# Fitting an antibody to a charged and greasy patch of a DUF306 protein

This site on a gammaproteobacterial DUF306 domain-containing protein mixes exposed aliphatic side chains with arginines, carboxylates and a glycine-rich loop. A binder has to cover the greasy parts without burying charges or backbone groups that lack a partner.

Target sequence: MKYTLSSAALLALLIFLPSATAQDSGATPLVGSWGGPLVIGEDDLGLIFNITMADGEYSASMISDGLGIYGMPADRVSLRGLSLTVIIRRLDVEFTGTLRFDEAGEELLRIDASWFQGSEMVPVVLRPVE

Starting antibody Fv: VH: EVQLVESGGGLVQPGGSLRLSCAASEFTIRHYFMSWVRQAPGKGLEWVSVIGIFTNAYYADSVKGRFTISRDNSKNTLYLQMNSLRAEDTGVYYCARGRNLAFAYWGQGTLVTVSS VL: DIQMTQSPSSLSASVGDRVTITCQASQDIGDSLNWYQQKPGKAPKLLIFDAYKLMTGVPSRFSASGSGTDFTFTISSLQPEDIATYYCHQDDRLTSTFGQGTRLEIK

Predicted structure:
Amino acid sequence: MKYTLSSAALLALLIFLPSATAQDSGATPLVGSWGGPLVIGEDDLGLIFNITMADGEYSASMISDGLGIYGMPADRVSLRGLSLTVIIRRLDVEFTGTLRFDEAGEELLRIDASWFQGSEMVPVVLRPVE
Amino acid sequence: EVQLVESGGGLVQPGGSLRLSCAASEFTIRHYFMSWVRQAPGKGLEWVSVIGIFTNAYYADSVKGRFTISRDNSKNTLYLQMNSLRAEDTGVYYCARGRNLAFAYWGQGTLVTVSS
Amino acid sequence: DIQMTQSPSSLSASVGDRVTITCQASQDIGDSLNWYQQKPGKAPKLLIFDAYKLMTGVPSRFSASGSGTDFTFTISSLQPEDIATYYCHQDDRLTSTFGQGTRLEIK
């Protein structure tokens, strides 16, 4: 049975829905290519994560043309609720972010994240690559 | 094509200092992981140091506290400051740039001799 | 520190022989292993990265395999120009390490 959101009572209930409506299907919306700026000083080095799913587990590879990285596999990709963690041990990088859905909880719009390397942090917003 | 040219090698006494340079062309070094790799005469390769995008630097245990990697982005040049030199620091010093982190581009090397 | 143990330290073989060099990591490094060729008086040349991927222009007689801790480098049919020292190299950390090298000679 499909859920409809046309009634005022159902709309009010939707406002308070936790991100749980996306938890079981969050795997599919996260799969794909996600891009955004990686800004160091005044330079945008570019950041792309290509995220895949196999056997219930996420994998990712990273591209940053400005860093000279042309498809570096992540060592770990974990999603707990809306919290994404990507570890790239080779670069001493931890990438952590929050999945942001639309108001209806149906479309993953962006990932609001932080790039950690050593003692440094750079904020990153990733959006679907079109 | 990508080119790396090392300079600054020479003869120095133990306890002395040297500064190696690596001039880069056909790419901007600021954003790349850049490394120094050395080779003692008749011996194998030894990674020495790497510098990343935030000036974070990593060193082999054998050189920590004595060597400093840096770069001057306005001159597109990588440096290795070597202090408190020891005889075992003798060798050819290469600078290298990765494809990812594999060393796809190497300079010709510069010889450092630490001897009384 | 991740130690890389390379075997053998030296090797003599005839033109046309199959040559095998091994490299063992002191801990699991996944596919983060590279192979270099160095001829006397020259800088090293990257042949293989990510355990098995050939660099552009590297002849197909060169190959490599392995993952985790045990890695193998192979020359399927040795040629005279393959006289060199060969090194494995882990890049699973920014603090990378090389194997001791294998000096290859033609009989």

All structures and outcomes here come from computation, not from experiment. Numbering runs sequentially along each chain, not by an antibody scheme. Antibody residues carry VH or VL, and unprefixed residues belong to the target. Each candidate is compared with the parent, the best design so far.

## The helix carrying R89, R90 and L91

The first candidate is VH F33->N + VL S32->Y + VL D92->W. In the parent, VH F33 rests on L91, VL S32 hydrogen-bonds to R90, and VL D92 forms a salt bridge with R89 while lying near the like-charged D75. The set is predicted to destabilize the complex severely, and no reliable pose emerges. Losing both a hydrophobic contact and a salt bridge may be too much, though the edits cannot be judged separately.

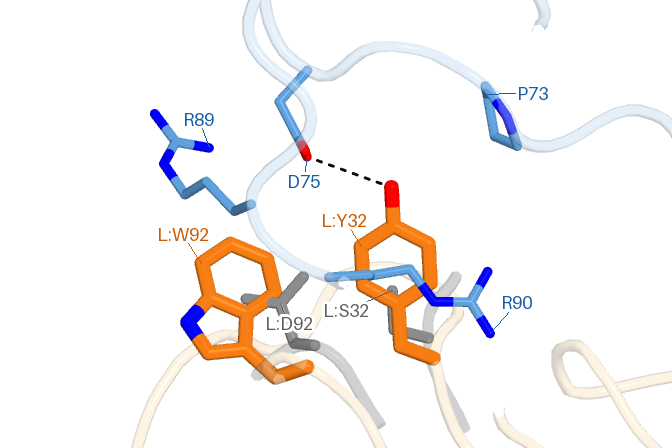
VL S32->Y and VL D92->W near P73, D75, R89 and R90, with old side chains gray, new ones orange and target residues blue. Dashes in these pictures mark polar contacts in a single prediction; the text follows the consensus of the predictions, so the two can differ.

Next comes VH R99->S + VL D92->I + VL R93->L. VH R99 only grazes G68 and Y70, VL D92 pairs with R89, and VL R93 lies against R89 despite their shared charge. A large destabilization is predicted, with the binding mode left uncertain. The edits remove two like-charge pairings, but they also put two greasy side chains where R89 probably needs a polar partner.

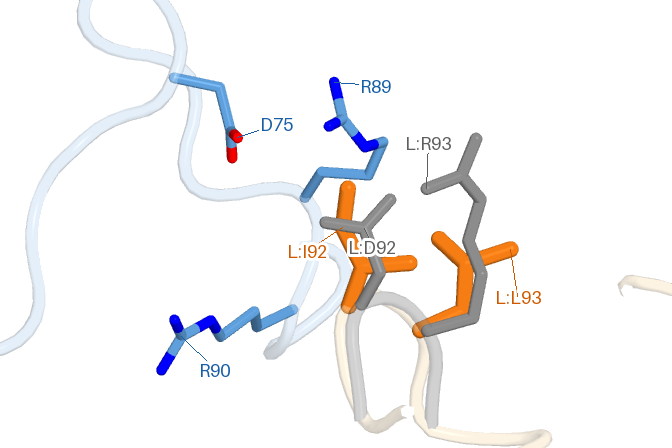
VL D92->I and VL R93->L, overlaid on the parent's pose, with D75, R89 and R90.

VH F33->L + VH N100->D + VL D92->Y + VL L94->I alters both residues that flank L91, VH F33 and VL L94, along with the partner of R89. VH N100 hydrogen-bonds to the backbone of G68 and Y70 and touches I69 and M72. This candidate is predicted to destabilize the complex greatly and cannot be placed with confidence. One possible cause is that aspartate, unlike asparagine, has no side-chain hydrogen to donate to a backbone carbonyl.

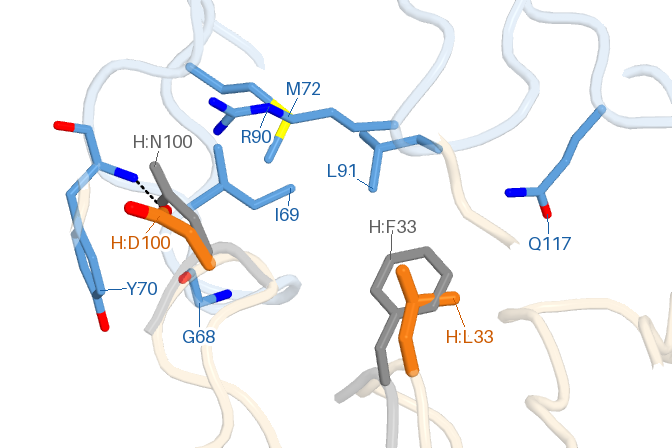
VH N100->D and VH F33->L with G68, I69, Y70, M72, L91 and Q117.

## The strands around Q117 and the neighbouring loops

In VH F54->N + VH N56->L + VL S32->Y + VL L94->Y, the broadest contact edited is that of VH F54, which spans I40, Q117, E120 and V122. VH N56 skims Q117 and G118, VL S32 bonds to R90, and VL L94 touches L91. The edits are predicted to destabilize the complex.

VH L56 now meets Q117, and VL Y32 lies on P73 and R90. VL Y94 covers R90, L91 and D92 and bonds to the backbone of D92. VH N54, however, hardly reaches I40 and E120, so the added contacts may not repay the lost hydrophobic cover.

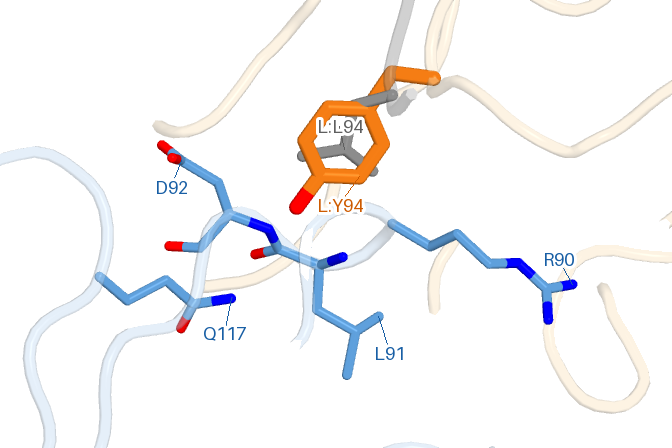
VL L94->Y beside R90, L91, D92 and Q117.

Another candidate combines VH I53->M + VH N56->L + VH N100->Y + VL L94->K. VH I53 sits on I40 and L67, VH N56 is at the fringe of Q117, VH N100 holds the G68–M72 loop, and VL L94 contacts L91. The prediction is a sharply destabilized complex with no dependable pose. Tyrosine may be too bulky for the loop, and lysine brings positive charge toward an arginine-rich helix.

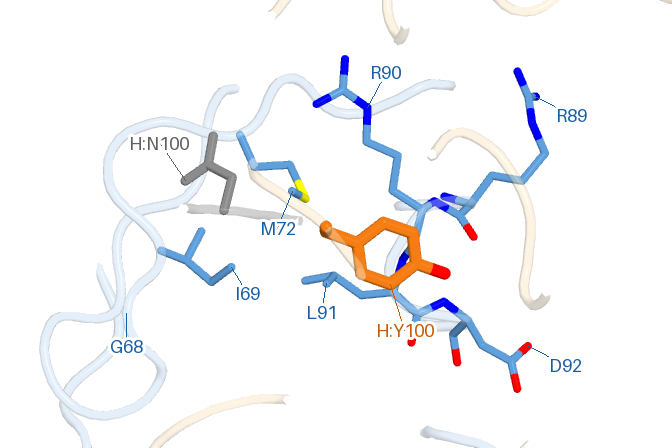
VH N100->Y, superimposed on the parent's pose, with G68, I69, M72 and R89 through D92.

VH F54->L + VH Y58->F + VL R93->D replaces the ring that spans I40 to V122, the tyrosine that hydrogen-bonds to the target's D92, and the arginine lying on R89. It is predicted to destabilize the complex. VH L54 keeps only I40 and E120, and VH F58, lacking the hydroxyl, nearly loses the target's D92. VL D93 forms no salt bridge with R89 and merely brushes R90. The charge reversal thus seems to buy little, while a hydrogen bond is given up.

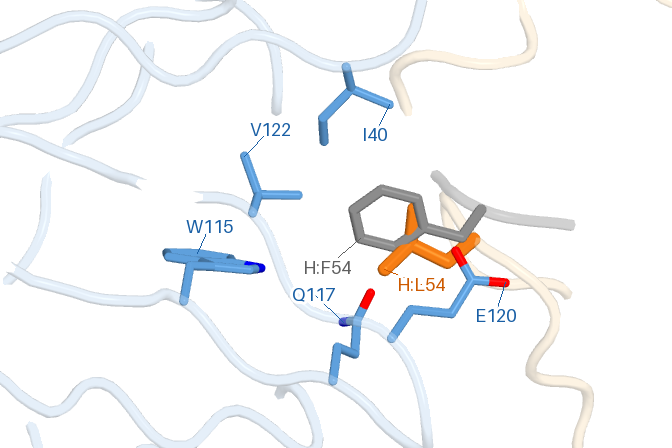
VH F54->L with I40, W115, Q117, E120 and V122.

VH F54->I + VH N56->D + VL S32->T + VL D50->T edits the same ring and its lightly engaged neighbour near Q117. It also changes two partners of R90, the hydrogen-bonding VL S32 and the salt-bridging VL D50. Predicted stability is essentially unchanged.

VH I54 touches I40 and E120, VH I53 gains W115, and VH F33 gains Q117. VH D56 bonds to S119 and E120, though it sits near the negative charge of E120. VL T32 only leans on R90, and VL T50 has no lasting contact. Gains along the strands plausibly offset losses at R90.

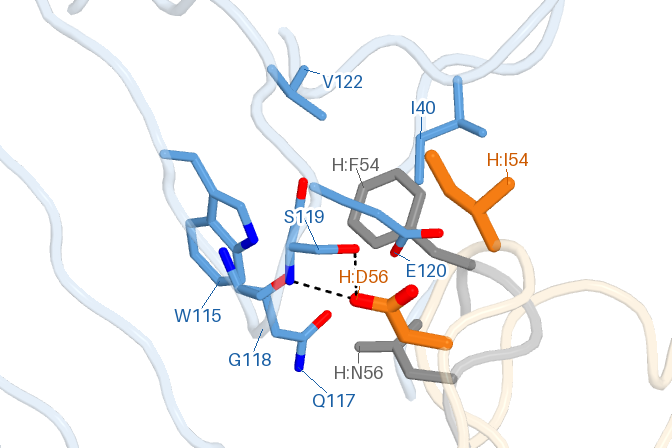
VH F54->I and VH N56->D with I40, W115, Q117 through E120, and V122.

With VH F33->V + VH N100->M + VL R93->H + VL L94->T, the edits fall on both L91 contacts, the asparagine holding the G68–M72 loop and the arginine against R89. They are predicted to destabilize the complex heavily, leaving the pose unresolved. Smaller side chains probably uncover L91, and methionine cannot reproduce an amide's hydrogen bonds.

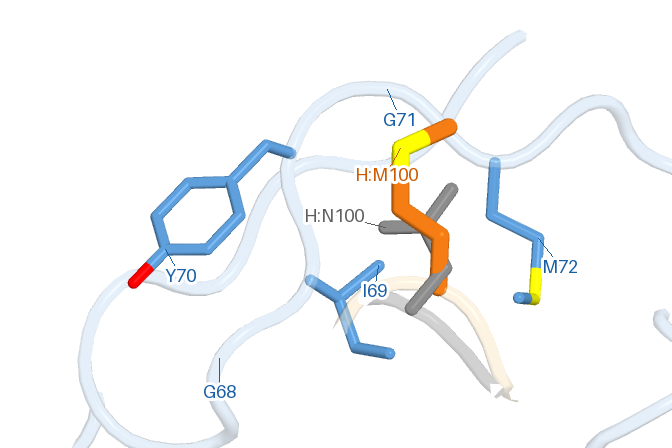
VH N100->M, laid onto the parent's pose, with G68 through M72.

VH F54->I on its own exchanges the ring over I40, Q117, E120 and V122 for a branched aliphatic side chain. This edit is predicted to stabilize the complex, and the candidate becomes the parent.

VH I54 itself touches only I40 and E120, but its neighbours gain. VH I53 adds packing on W115 and Q117 and a backbone hydrogen bond to Q117, and VH F33 reaches Q117 too. The compact, beta-branched shape may let the loop settle closer. Leucine touched the same two residues without these gains, although other edits accompanied it. The three companions of VH F54->I in the earlier candidate evidently cancel its benefit as a group.

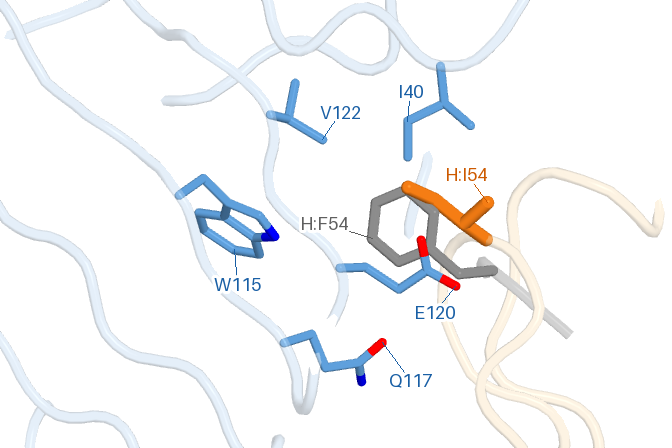
VH F54->I with I40, W115, Q117, E120 and V122.

## The G68–M72 loop and the surface around L91

VH R99->D + VH N100->Q + VL D91->S is made on this new parent. VH R99 has only glancing contact with G68 and Y70, VH N100 bonds to the backbone of G68, Y70 and G71 and touches M72, and VL D91 forms a salt bridge with R90. Together the edits are predicted to stabilize the complex, so all three carry forward.

VH D99 hydrogen-bonds to Y70 and packs against it. VH Q100 preserves the loop's hydrogen bonds and adds one from its backbone to R90, while VL S91 replaces the salt bridge with hydrogen bonds. Farther off, VH T55 and VH N56 bond to E120. Keeping the amide while engaging Y70 may explain the gain, but no edit is isolated.

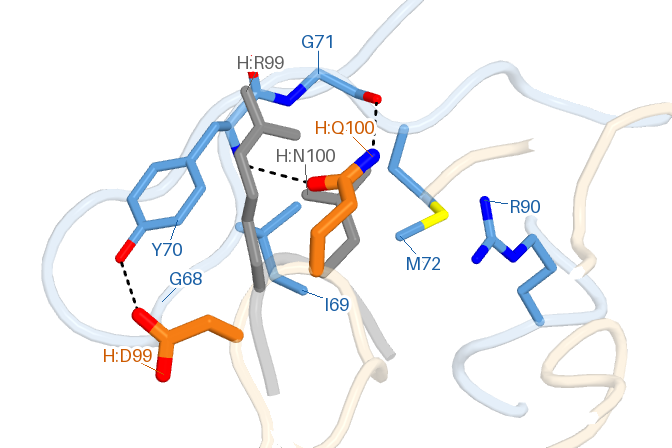
VH N100->Q and VH R99->D with G68 through M72 and R90.

The next candidate is VH I53->L + VH G98->H + VL L94->I. VH I53 contacts I40, L67, W115 and Q117, VH G98 is just within reach of G68, and VL L94 rests on L91. The complex is predicted to be destabilized. VH L53 retains only L67 and W115, VH H98 scarcely meets L67, and VL I94 loosens from L91. VH Q100 also loses its bond to R90. Branching position seems to matter even between isomers.

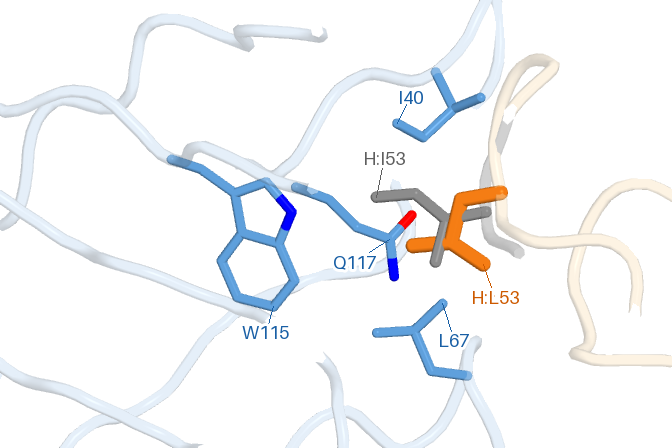
VH I53->L with I40, L67, W115 and Q117.

VH Y32->D + VH D99->E + VH L101->Q + VL S91->P changes the residues that contact G68, Y70, the M72/R90/L91 cluster and R90, respectively. A major destabilization is predicted, and the model settles on no trustworthy pose. Polar groups replacing a ring and a leucine are likely costly here, and proline lacks serine's hydrogen-bond donors.

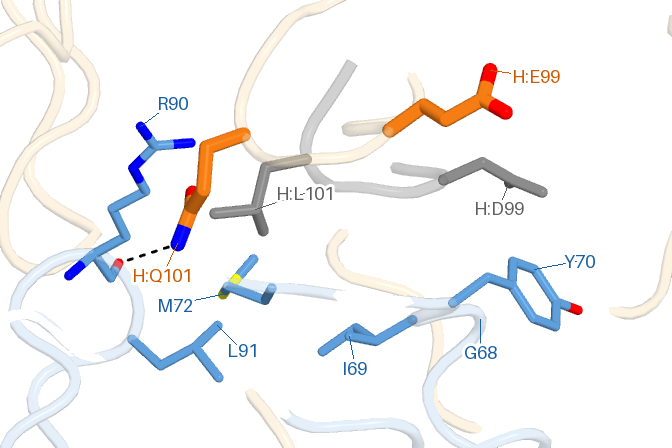
VH L101->Q and VH D99->E with G68, I69, Y70, M72, R90 and L91.

VH L101->M alone replaces the leucine nestled against M72, R90 and L91. It is predicted to neither stabilize nor destabilize the complex appreciably, and the parent stays. VH M101 packs on I69 and L91. VH R30, VH F33 and VL L94 gain packing, while VH Q100 and VL S91 lose their bonds to R90. A flexible hydrophobe of similar size apparently fits, with gains and losses in balance.

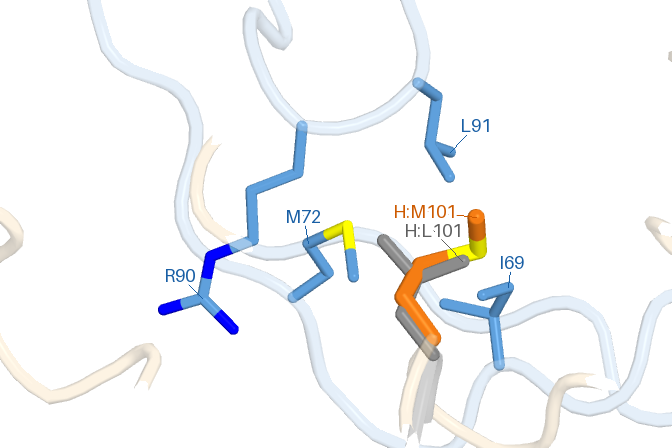
VH L101->M with I69, M72, R90 and L91.

In VH D99->G + VH L101->W + VL S91->Y + VL D92->I, the old residues are the partner of Y70, the leucine against M72 and L91, and the polar partners of R90 and R89. This combination is predicted to destabilize the complex drastically, with no credible pose. Two large rings may crowd the helix just as the R89 salt bridge disappears.

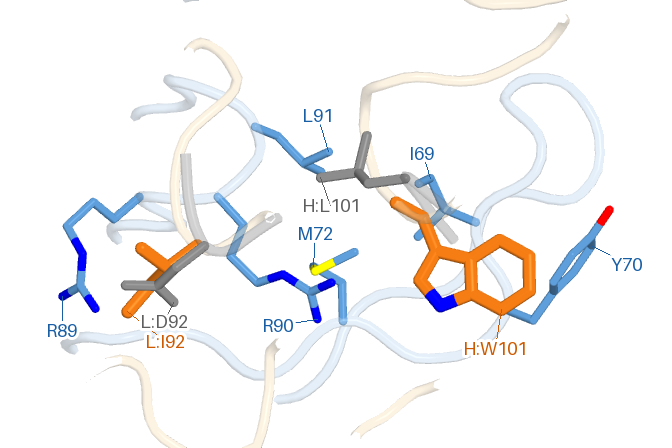
VH L101->W and VL D92->I, overlaid on the parent's pose, with I69, Y70, M72, R89, R90 and L91.

VH H31->N + VH F33->Y + VH L101->M + VL L94->P edits three residues that touch L91, of which VH L101 also meets M72 and R90. The fourth, VH H31, bonds to D43 and packs on D43 and L45. These edits are predicted to stabilize the complex, and the candidate becomes the parent.

VH N31 and VH M101 keep their predecessors' contacts. VH Y33 covers L67 as well as L91 and hydrogen-bonds to Q117 and the L91 backbone. VL P94 lies on R90 and D92, and VL D92 gains a backbone bond to R90, though it is again near D75. VH I53 loses W115 and its bond to Q117, and VH I54 loses I40. The new hydroxyl is an attractive explanation, but it is never tested alone.

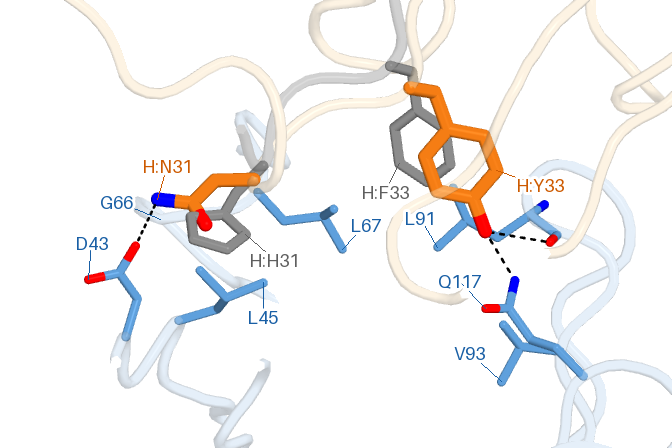
VH H31->N and VH F33->Y with D43, L45, G66, L67, L91, V93 and Q117.

## The whole interface

The best design carries VH H31->N + VH F33->Y + VH F54->I + VH R99->D + VH N100->Q + VH L101->M + VL D91->S + VL L94->P. Its complex is confidently modelled and is predicted to be far more stable than the starting one.

Final sequence: VH: EVQLVESGGGLVQPGGSLRLSCAASEFTIRNYYMSWVRQAPGKGLEWVSVIGIITNAYYADSVKGRFTISRDNSKNTLYLQMNSLRAEDTGVYYCARGDQMAFAYWGQGTLVTVSS VL: DIQMTQSPSSLSASVGDRVTITCQASQDIGDSLNWYQQKPGKAPKLLIFDAYKLMTGVPSRFSASGSGTDFTFTISSLQPEDIATYYCHQSDRPTSTFGQGTRLEIK

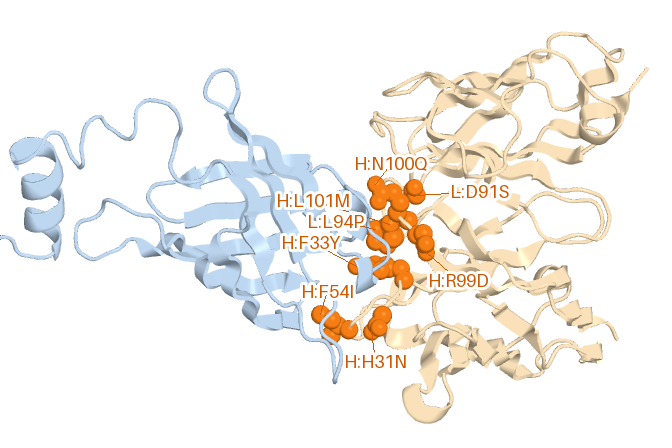
The final complex, with the target pale blue, the binder pale orange and side chains that differ from the start as orange spheres.

The predictions favor hydrophobic cover for I40, L67, M72 and L91, edged with well-placed hydrogen bonds. That means an aromatic ring at VH 33, isoleucine at VH 53, and leucine or methionine at VH 101. Isoleucine at VH 54, beside E120, is the only gain shown by a single edit. The G68–M72 loop appears to suit an amide at VH 100 and an aspartate at VH 99 facing Y70. The best design also retains VH Y58 against the target's D92 and a hydrogen bond from VH 31 to D43.

For the arginines, the predictions favor keeping VL D92 on R89, and VL D50 and VL S32 on R90, whereas VL 91 can do without its charge. They argue against hydrophobic replacements for VL D92, a smaller side chain at VH 33, loss of the VH 100 amide, and polar or very bulky residues at VH 101. These warnings come from combined edits without reliable poses, so each remains an inference.